Scientist: The target is a DUF2141 domain-containing protein from Bacteroidota: MKNKLIYLLASPLILLCSELSAQSSLTVNLNNLKTDTGFVEIGLFNKAKGFLKENHHFRKKRVKVTKKKMSYTFTDIPNGDYAIAVYHDENANGITDKNFWGIPQERYGFSNNFRPKLSAPTFEQVKFFIKGDEDIYISLI

The starting binder is a nanobody: QLQLVESGGGLVQAGGSMRLSCAASRNIGLYAMGWHRQAPGKQRELVAKIFLFWTRYADSVKGRFTISRDNTKNTVYLQMNSLKVEDTAVYYCAARNPGTEEEYWGQGTQVTVSS

The predicted pose of the binder on its target:
């Protein structure tokens, strides 16, 4: 008279396994860097509100440059809309010794390779959608 | 083309705070903006710069000074805290278009820190 109690214990393990599979990577591939020195700063944004404003990025990374073509991968990226801004700080040591205005022009770029003319782009102009692992390509200008 | 007008300078006691403003005559969203200073008998030096949301500081002011911008007002700020006598200088706002390398400078505002 006790044949109904065994089926409830198998469910917890399946739920734990499904949570471990929800990780996505975003690889940002950069080219057209002016020099193979300095640092690249990558800003990753996930909202239109506060786009390109201080402390409103979803993630930010500073990466040392060793080649004029490079990549960086963000891990654990939720599905959704994102925008990327990139800046090549070619002479990271120059701020104390030289007028940074007299150094070669620093290059920058945005997702979708958007080319702004007079004003910074809007989030809508440069957004892209992430679902699963993605590669994005940005050519600096 | 681009005009820059500084304000907010003056006399302040050591340990005090002061905020400089730089009003631009048009949109500066794609300009690299910076504050430079020149003390008597010294070379002009970069104090802080901002491009989009990226900021950099001279080591001598790091942790005490903050550069910021308000794009709706075309204005750049320099918040100066824990001021020292060594911060006494003429402060200049500067702008550079990364695409053309043209530079624009304000007339400067005097900051004097008394002990």
């Amino acid at each position: 008279m006790k044949n109904k109690l065994i089926y409830l214990l198998a469910s917890p393990l399946i739920l734990l396994c499904s949570e471990l599979s929800a990780q996505s990577s975003l690889t940002v591939n950069l080219n057209n860097l002016k020099t193979d020195t300095g640092f690249v700063e990558i800003g990753l944004f996930n909202k239109a509100k506060g786009f390109l404003k201080e402390n409103h990025h979803f993630r930010k990374k500073r990466v040392k440059v060793t080649k004029k073509k490079m990549s960086y991968t963000f891990t654990d990226i939720p599905n959704g809309d994102y925008a990327i801004a990139v800046y090549h700080d070619e002479n990271a040591n120059g701020i104390t010794d030289k007028n940074f205005w007299g150094i070669p022009q620093e290059r920058y770029g945005f997702s979708n390779n958007f080319r702004p003319k007079l004003s910074a782009p809007t989030f809508e102009q440069v957004k892209f959608f992430i679902k699963g692992d993605e590669d994005i390509y940005i050519s600096l200008i | 083309q681009l005009q820059l007008v500084e304000s907010g300078g003056g006399l302040v006691q050591a340990g005090g705070s002061m905020r400089l403003s730089c009003a631009a005559s048009r949109n500066i969203g794609l300009y690299a903006m910076g504050w430079h200073r020149q003390a008597p008998g010294k070379q002009r030096e970069l104090v802080a710069k901002i491009f989009l949301f990226w900021t950099r500081y001279a080591d001598s002011v790091k942790g005490r000074f903050t550069i910021s911008r308000d794009n709706t007002k075309n204005t750049v700020y320099l918040q100066m805290n824990s001021l020292k006598v060594e911060d006494t200088a003429v402060y200049y706002c500067a702008a550079r278009n990364p695409g053309t390398e043209e530079e624009y400078w304000g007339q400067g505002t005097q900051v004097t820190v008394s002990s």

Where do they meet?

Colleague: On the target's strands and neighbouring loops. Numbering each chain sequentially, without an antibody scheme, binder Leu30 in CDR1 rests on target Pro116, Leu118, Ser119 and Ala120. In CDR2, Phe51, Leu52, Phe53 and Trp54 cover the strands, while Lys49 and Arg56 form salt bridges. Binder Ala32, His36, Ala94, Arg96 and Glu103 surround target Trp101. These structures and every change in binding are computed, with no measurement to confirm them.

Scientist: What does p.Gly99Arg do in the binder's CDR3?

Colleague: It is predicted to bind more tightly and becomes the best design so far. Glycine grazes target Gln105, whereas arginine grazes target Tyr108. Elsewhere, binder Asn27 gains a hydrogen bond to target Ser119, so the benefit may be indirect.

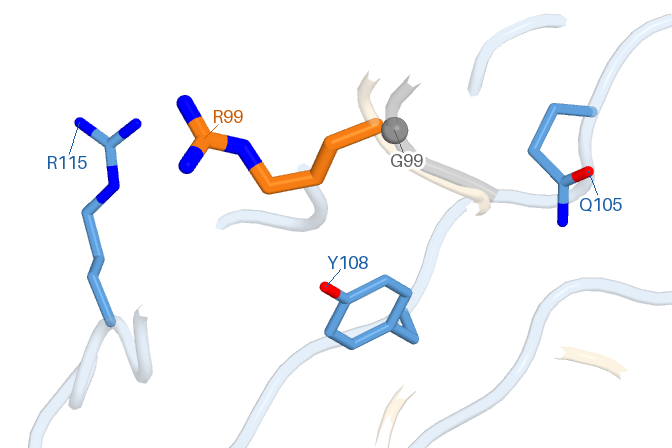
The p.Gly99Arg site, with the old residue gray, the new one orange, and target Gln105, Tyr108 and Arg115 blue. These views use one predicted model apiece and draw its polar contacts as dashes; the text follows the consensus of the predictions, so the two can differ.

Scientist: Building on that, what about p.Leu30Ser in CDR1?

Colleague: This variant is predicted to bind far more weakly. Leucine lies against target Pro116 and Leu118 through Ala120, but serine yields no reliable binding pose. A small polar group probably cannot replace that nonpolar surface.

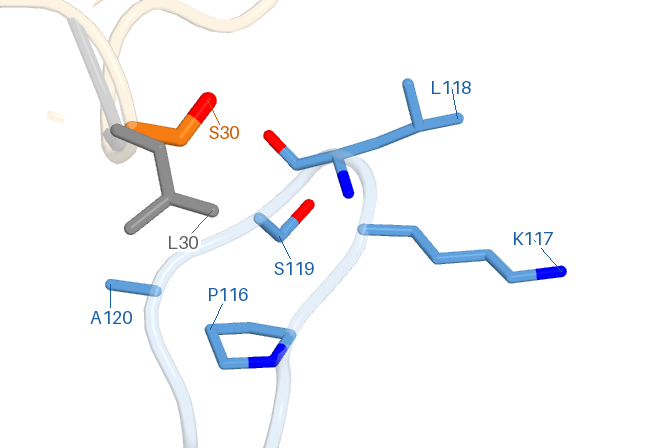
The p.Leu30Ser variant laid onto the earlier pose, beside target Pro116 through Ala120.

Scientist: And next door, p.Gly29Lys?

Colleague: It is predicted to bind more weakly. Either residue only brushes target Ala120. Contacts appear with target Gln105 and Phe100, but the binder loses Asn27's hydrogen bond, Leu30's packing on target Leu118 and His36's on target Trp101. Lysine may unsettle CDR1.

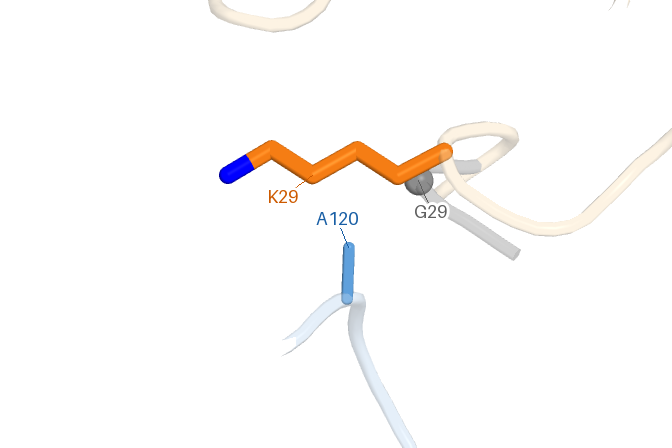
The p.Gly29Lys site beside target Ala120.

Scientist: How does the CDR2 charge reversal p.Arg56Asp fare?

Colleague: Predicted binding is about the same, so arginine stays. It forms salt bridges with target Glu41 and Asp89 but lies near the positive target Arg62. Aspartate touches target Ile95 and meets a like charge in Asp89. The bridges seem to bring little net benefit.

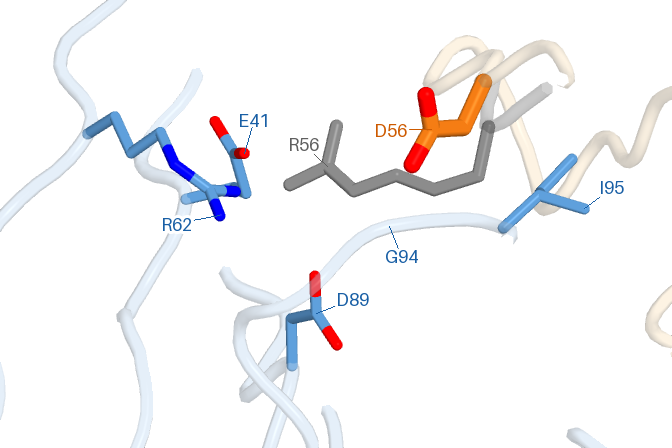
The p.Arg56Asp site with target Glu41, Arg62, Asp89 and Ile95.

Scientist: What about p.Tyr57Phe, also in CDR2?

Colleague: It is predicted to bind about as tightly. Tyrosine skims target Ile95 and phenylalanine has no lasting contact, suggesting that the hydroxyl matters little.

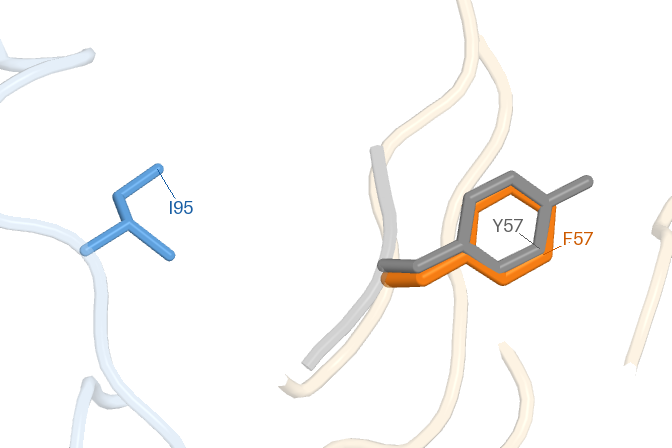
The p.Tyr57Phe site near target Ile95.

Scientist: And p.Phe53Glu in the same loop?

Colleague: That variant is predicted to bind far more weakly. The ring lies on target Gly43, Phe45, Leu52, Lys53 and Lys60, while glutamate gives no dependable pose. Replacing an aromatic surface with a charge probably costs too much on this partly hydrophobic patch.

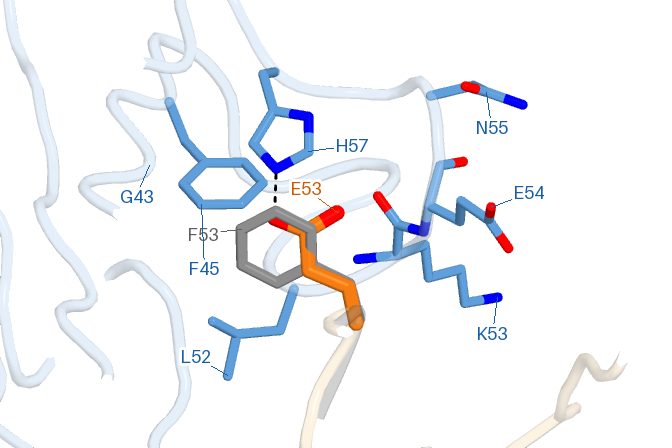
The p.Phe53Glu site with target Gly43, Phe45, Leu52 and Lys53.

Scientist: Back in CDR1, what does p.Gly29Ala do?

Colleague: Predicted binding hardly changes. Alanine extends glycine's faint contact with target Ala120 to Leu118 and Ser119. The binder gains contacts with target Gln105 and Phe100, but loses Asn27's hydrogen bond and Ala58's packing on target Ile95. A methyl seems easier to accommodate than lysine's long chain.

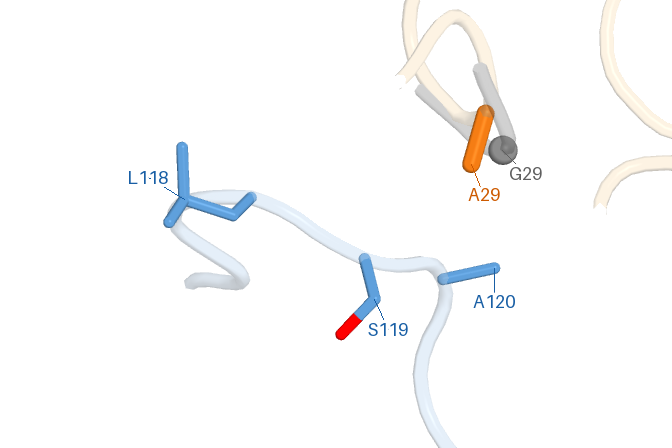
The p.Gly29Ala site with target Leu118, Ser119 and Ala120.

Scientist: How about p.Phe51Ile in CDR2?

Colleague: It is predicted to bind more weakly. Phenylalanine touches target Tyr87 and Tyr108, whereas isoleucine keeps only Tyr87, and binder Asn27 loses its hydrogen bond. The ring's reach probably matters as well as its hydrophobicity.

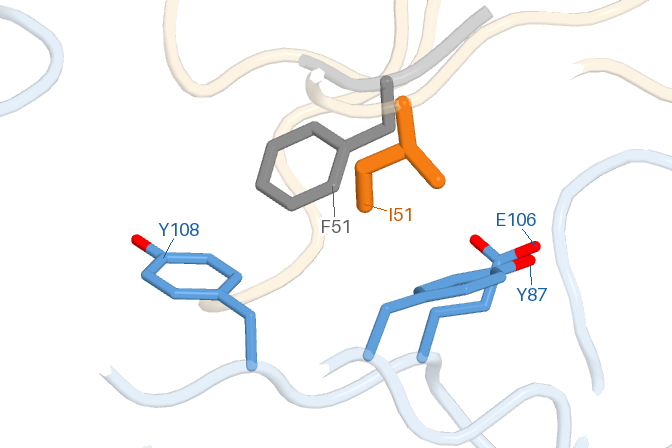
The p.Phe51Ile site with target Tyr87, Glu106 and Tyr108.

Scientist: What happens with p.Leu30Asn + p.Ala94Leu?

Colleague: The pair is predicted to bind far more weakly, with no trustworthy pose. Beforehand, binder Leu30 sits on the target's Pro116 loop and Ala94 in CDR3 grazes target Trp101. The serine result makes polar asparagine a suspect, but neither mutation is isolated.

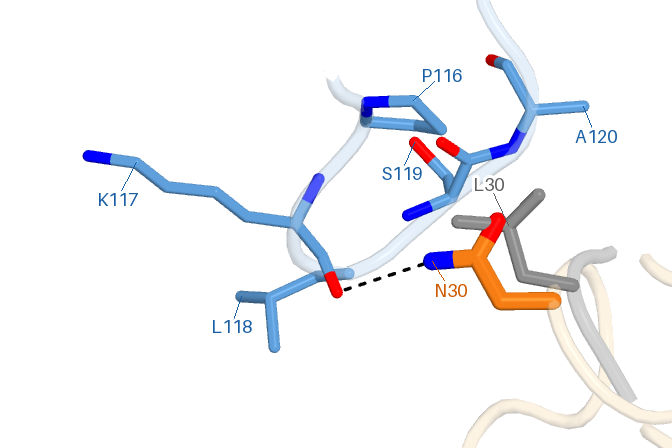
The p.Leu30Asn site with target Pro116 through Ala120.

Scientist: And p.Tyr57Arg in CDR2?

Colleague: Binding is predicted to stay much the same. Arginine gives up tyrosine's marginal contact with target Ile95, which binder Leu46 also leaves. Position 57 again appears peripheral.

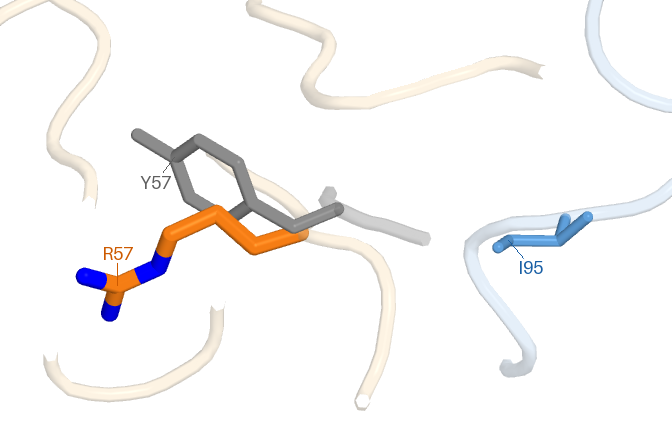
The p.Tyr57Arg site near target Ile95.

Scientist: What does p.Glu101Gly do in CDR3?

Colleague: It is predicted to bind about equally well and is not kept. Both residues just brush target Gln105. Binder Pro98 gains a backbone hydrogen bond with target Glu106, which loses its salt bridge to binder Lys49. Binder Trp54 trades its hydrogen bond to target Glu41 for packing on Lys60. These changes may cancel.

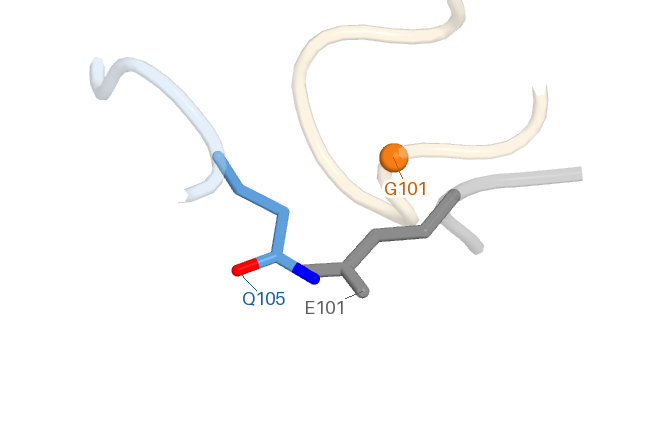
The p.Glu101Gly site beside target Gln105.

Scientist: How about p.Leu30Tyr + p.Arg56Ser?

Colleague: This variant is predicted to bind far more weakly. It replaces both the leucine on the target's Pro116 loop and the arginine bridging target Glu41 and Asp89, and no convincing pose emerges. Since position 56 tolerates aspartate, tyrosine's bulk is the likelier cause, though the pair cannot establish that.

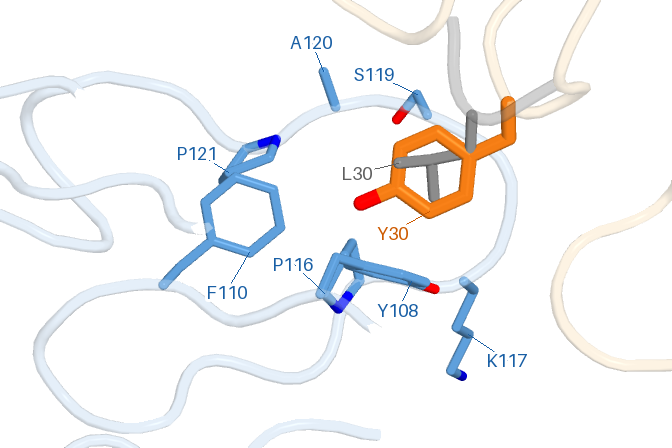
The p.Leu30Tyr site with target Tyr108, Phe110, Pro116 and Ala120.

Scientist: And p.Arg56Gly alone?

Colleague: Predicted binding is essentially unchanged. Glycine makes no steady contact, so the salt bridges vanish, as does binder Trp54's hydrogen bond to target Glu41. Such polar pairs may barely repay the cost of shedding water.

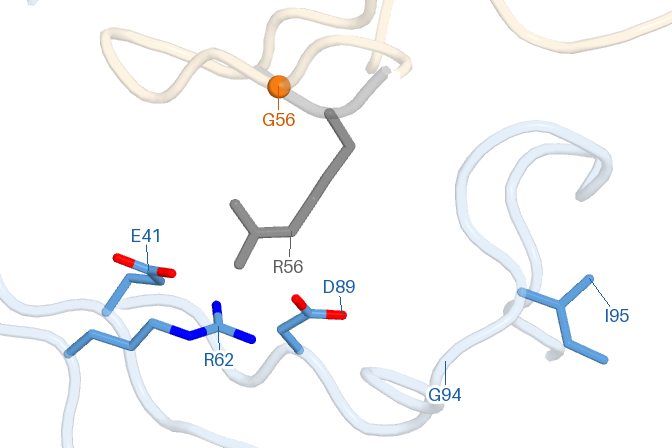
The p.Arg56Gly site with target Glu41, Arg62 and Asp89.

Scientist: What about p.Ala32Leu + p.Glu101Gly, in CDR1 and CDR3?

Colleague: The variant is predicted to bind far more tightly, and both mutations join Arg99 in the best design so far. Leu32 packs against target Trp101, which alanine scarcely reaches, and Gly101 forms a backbone hydrogen bond with target Pro104. Binder Pro98 and Arg99 gain backbone hydrogen bonds to target Glu106 and Gln105, while the same contacts are lost as with p.Glu101Gly alone. That mutation is neutral by itself, which points to leucine's larger nonpolar surface, possibly helped by glycine's flexibility.

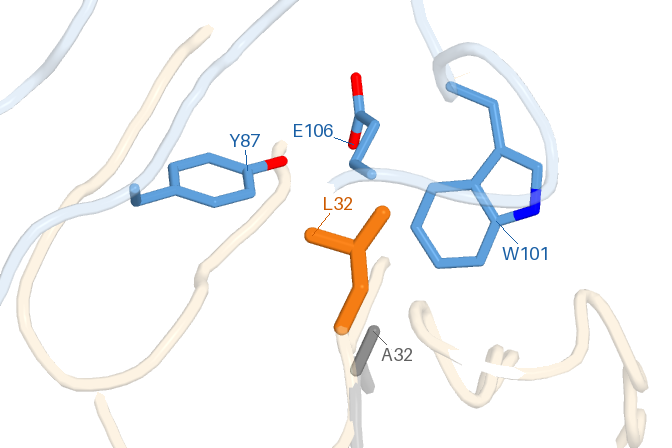
The p.Ala32Leu site with target Tyr87, Trp101 and Glu106.

Scientist: From there, what does p.Arg96Tyr do in CDR3?

Colleague: It is predicted to bind more weakly. Tyrosine still lies against target Trp101 and Pro104 but lacks arginine's hydrogen bond to the Trp101 backbone. The backbone bonds from binder Pro98 and Arg99 also disappear, suggesting that arginine helps align the two loops.

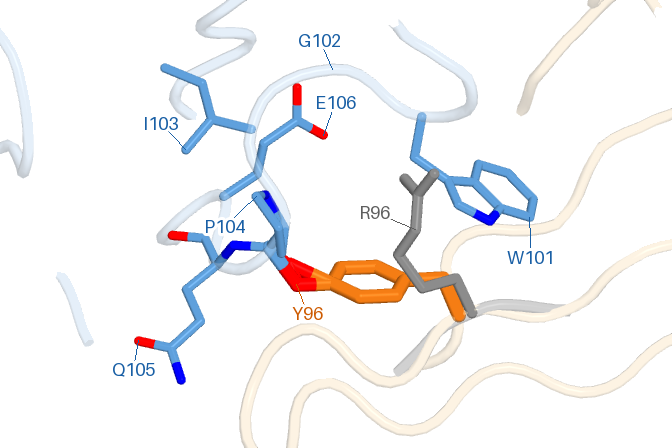
The p.Arg96Tyr site with target Trp101 through Glu106.

Scientist: And p.Trp54Ser in CDR2?

Colleague: This one is predicted to bind more tightly and becomes the best design so far. Tryptophan covers target Glu41, Ile42, Ala85, Val86 and Tyr87. Serine keeps the Tyr87 contact and hydrogen-bonds to Glu41. Binder Phe53 shifts its packing from target Leu52 and Lys53 to Glu41 and Ile42, and gains a backbone hydrogen bond with target Leu52. The smaller neighbour may let that ring settle onto the strands.

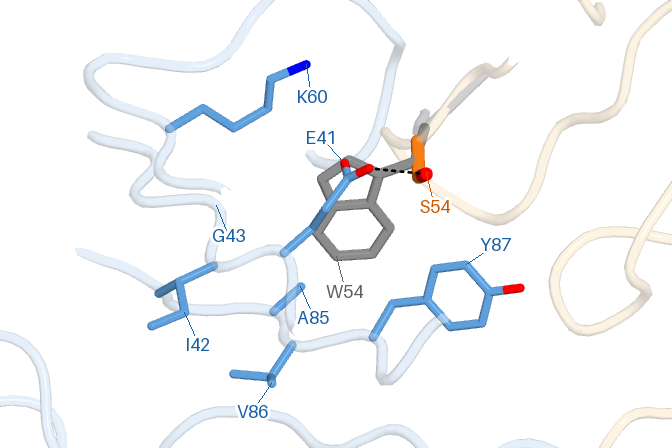
The p.Trp54Ser site with target Glu41, Ile42, Ala85 and Tyr87.

Scientist: What about p.Leu30Thr in CDR1?

Colleague: It is predicted to bind far more weakly. Leucine now contacts target Tyr108, Pro116, Ser119 and Ala120. Threonine touches target Pro116 and Leu118 and hydrogen-bonds to the Leu118 backbone, while binder His36 leaves target Trp101. The added hydrogen bonds apparently cannot make up for leucine's packing.

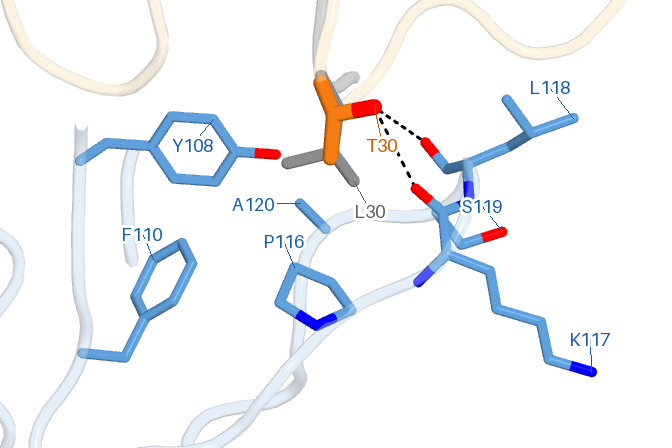
The p.Leu30Thr site with target Tyr108, Pro116, Leu118 and Ala120.

Scientist: Which design is best overall?

Colleague: The one carrying p.Ala32Leu + p.Trp54Ser + p.Gly99Arg + p.Glu101Gly. It has a confidently modelled interface and is predicted to bind far more tightly than the start: QLQLVESGGGLVQAGGSMRLSCAASRNIGLYLMGWHRQAPGKQRELVAKIFLFSTRYADSVKGRFTISRDNTKNTVYLQMNSLKVEDTAVYYCAARNPRTGEEYWGQGTQVTVSS

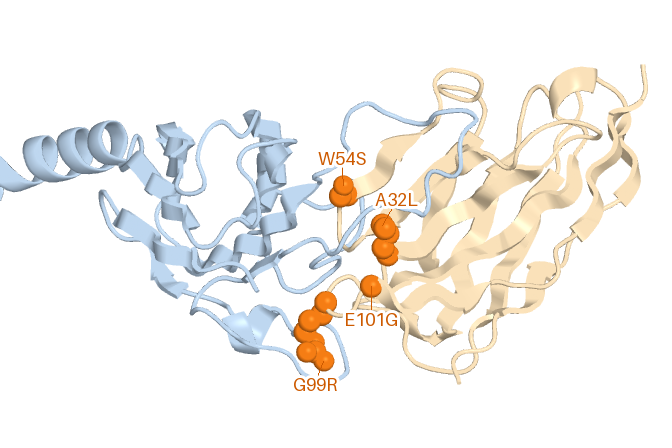
The final complex, with the target pale blue, the binder pale orange and the side chains that differ from the start as orange spheres.

Scientist: So what does this target want from a binder?

Colleague: The predictions favor well-fitted hydrophobic side chains: leucine at binder position 30 against the target's Pro116 loop, phenylalanine at 51 against target Tyr87 and Tyr108, and phenylalanine at 53 on the strands, with a small polar serine beside it at 54. Around the target's Trp101 loop, they favor binder Leu32 together with Gly101, a hydrogen-bonding Arg96, and Arg99, whose contribution is less well explained.

Binder positions 56 and 57 tolerate the single mutations tried, so the salt bridges at 56 look dispensable. The predictions argue against replacing Leu30, putting glutamate at 53 or lysine at 29, removing the ring at 51, or exchanging Arg96 for tyrosine.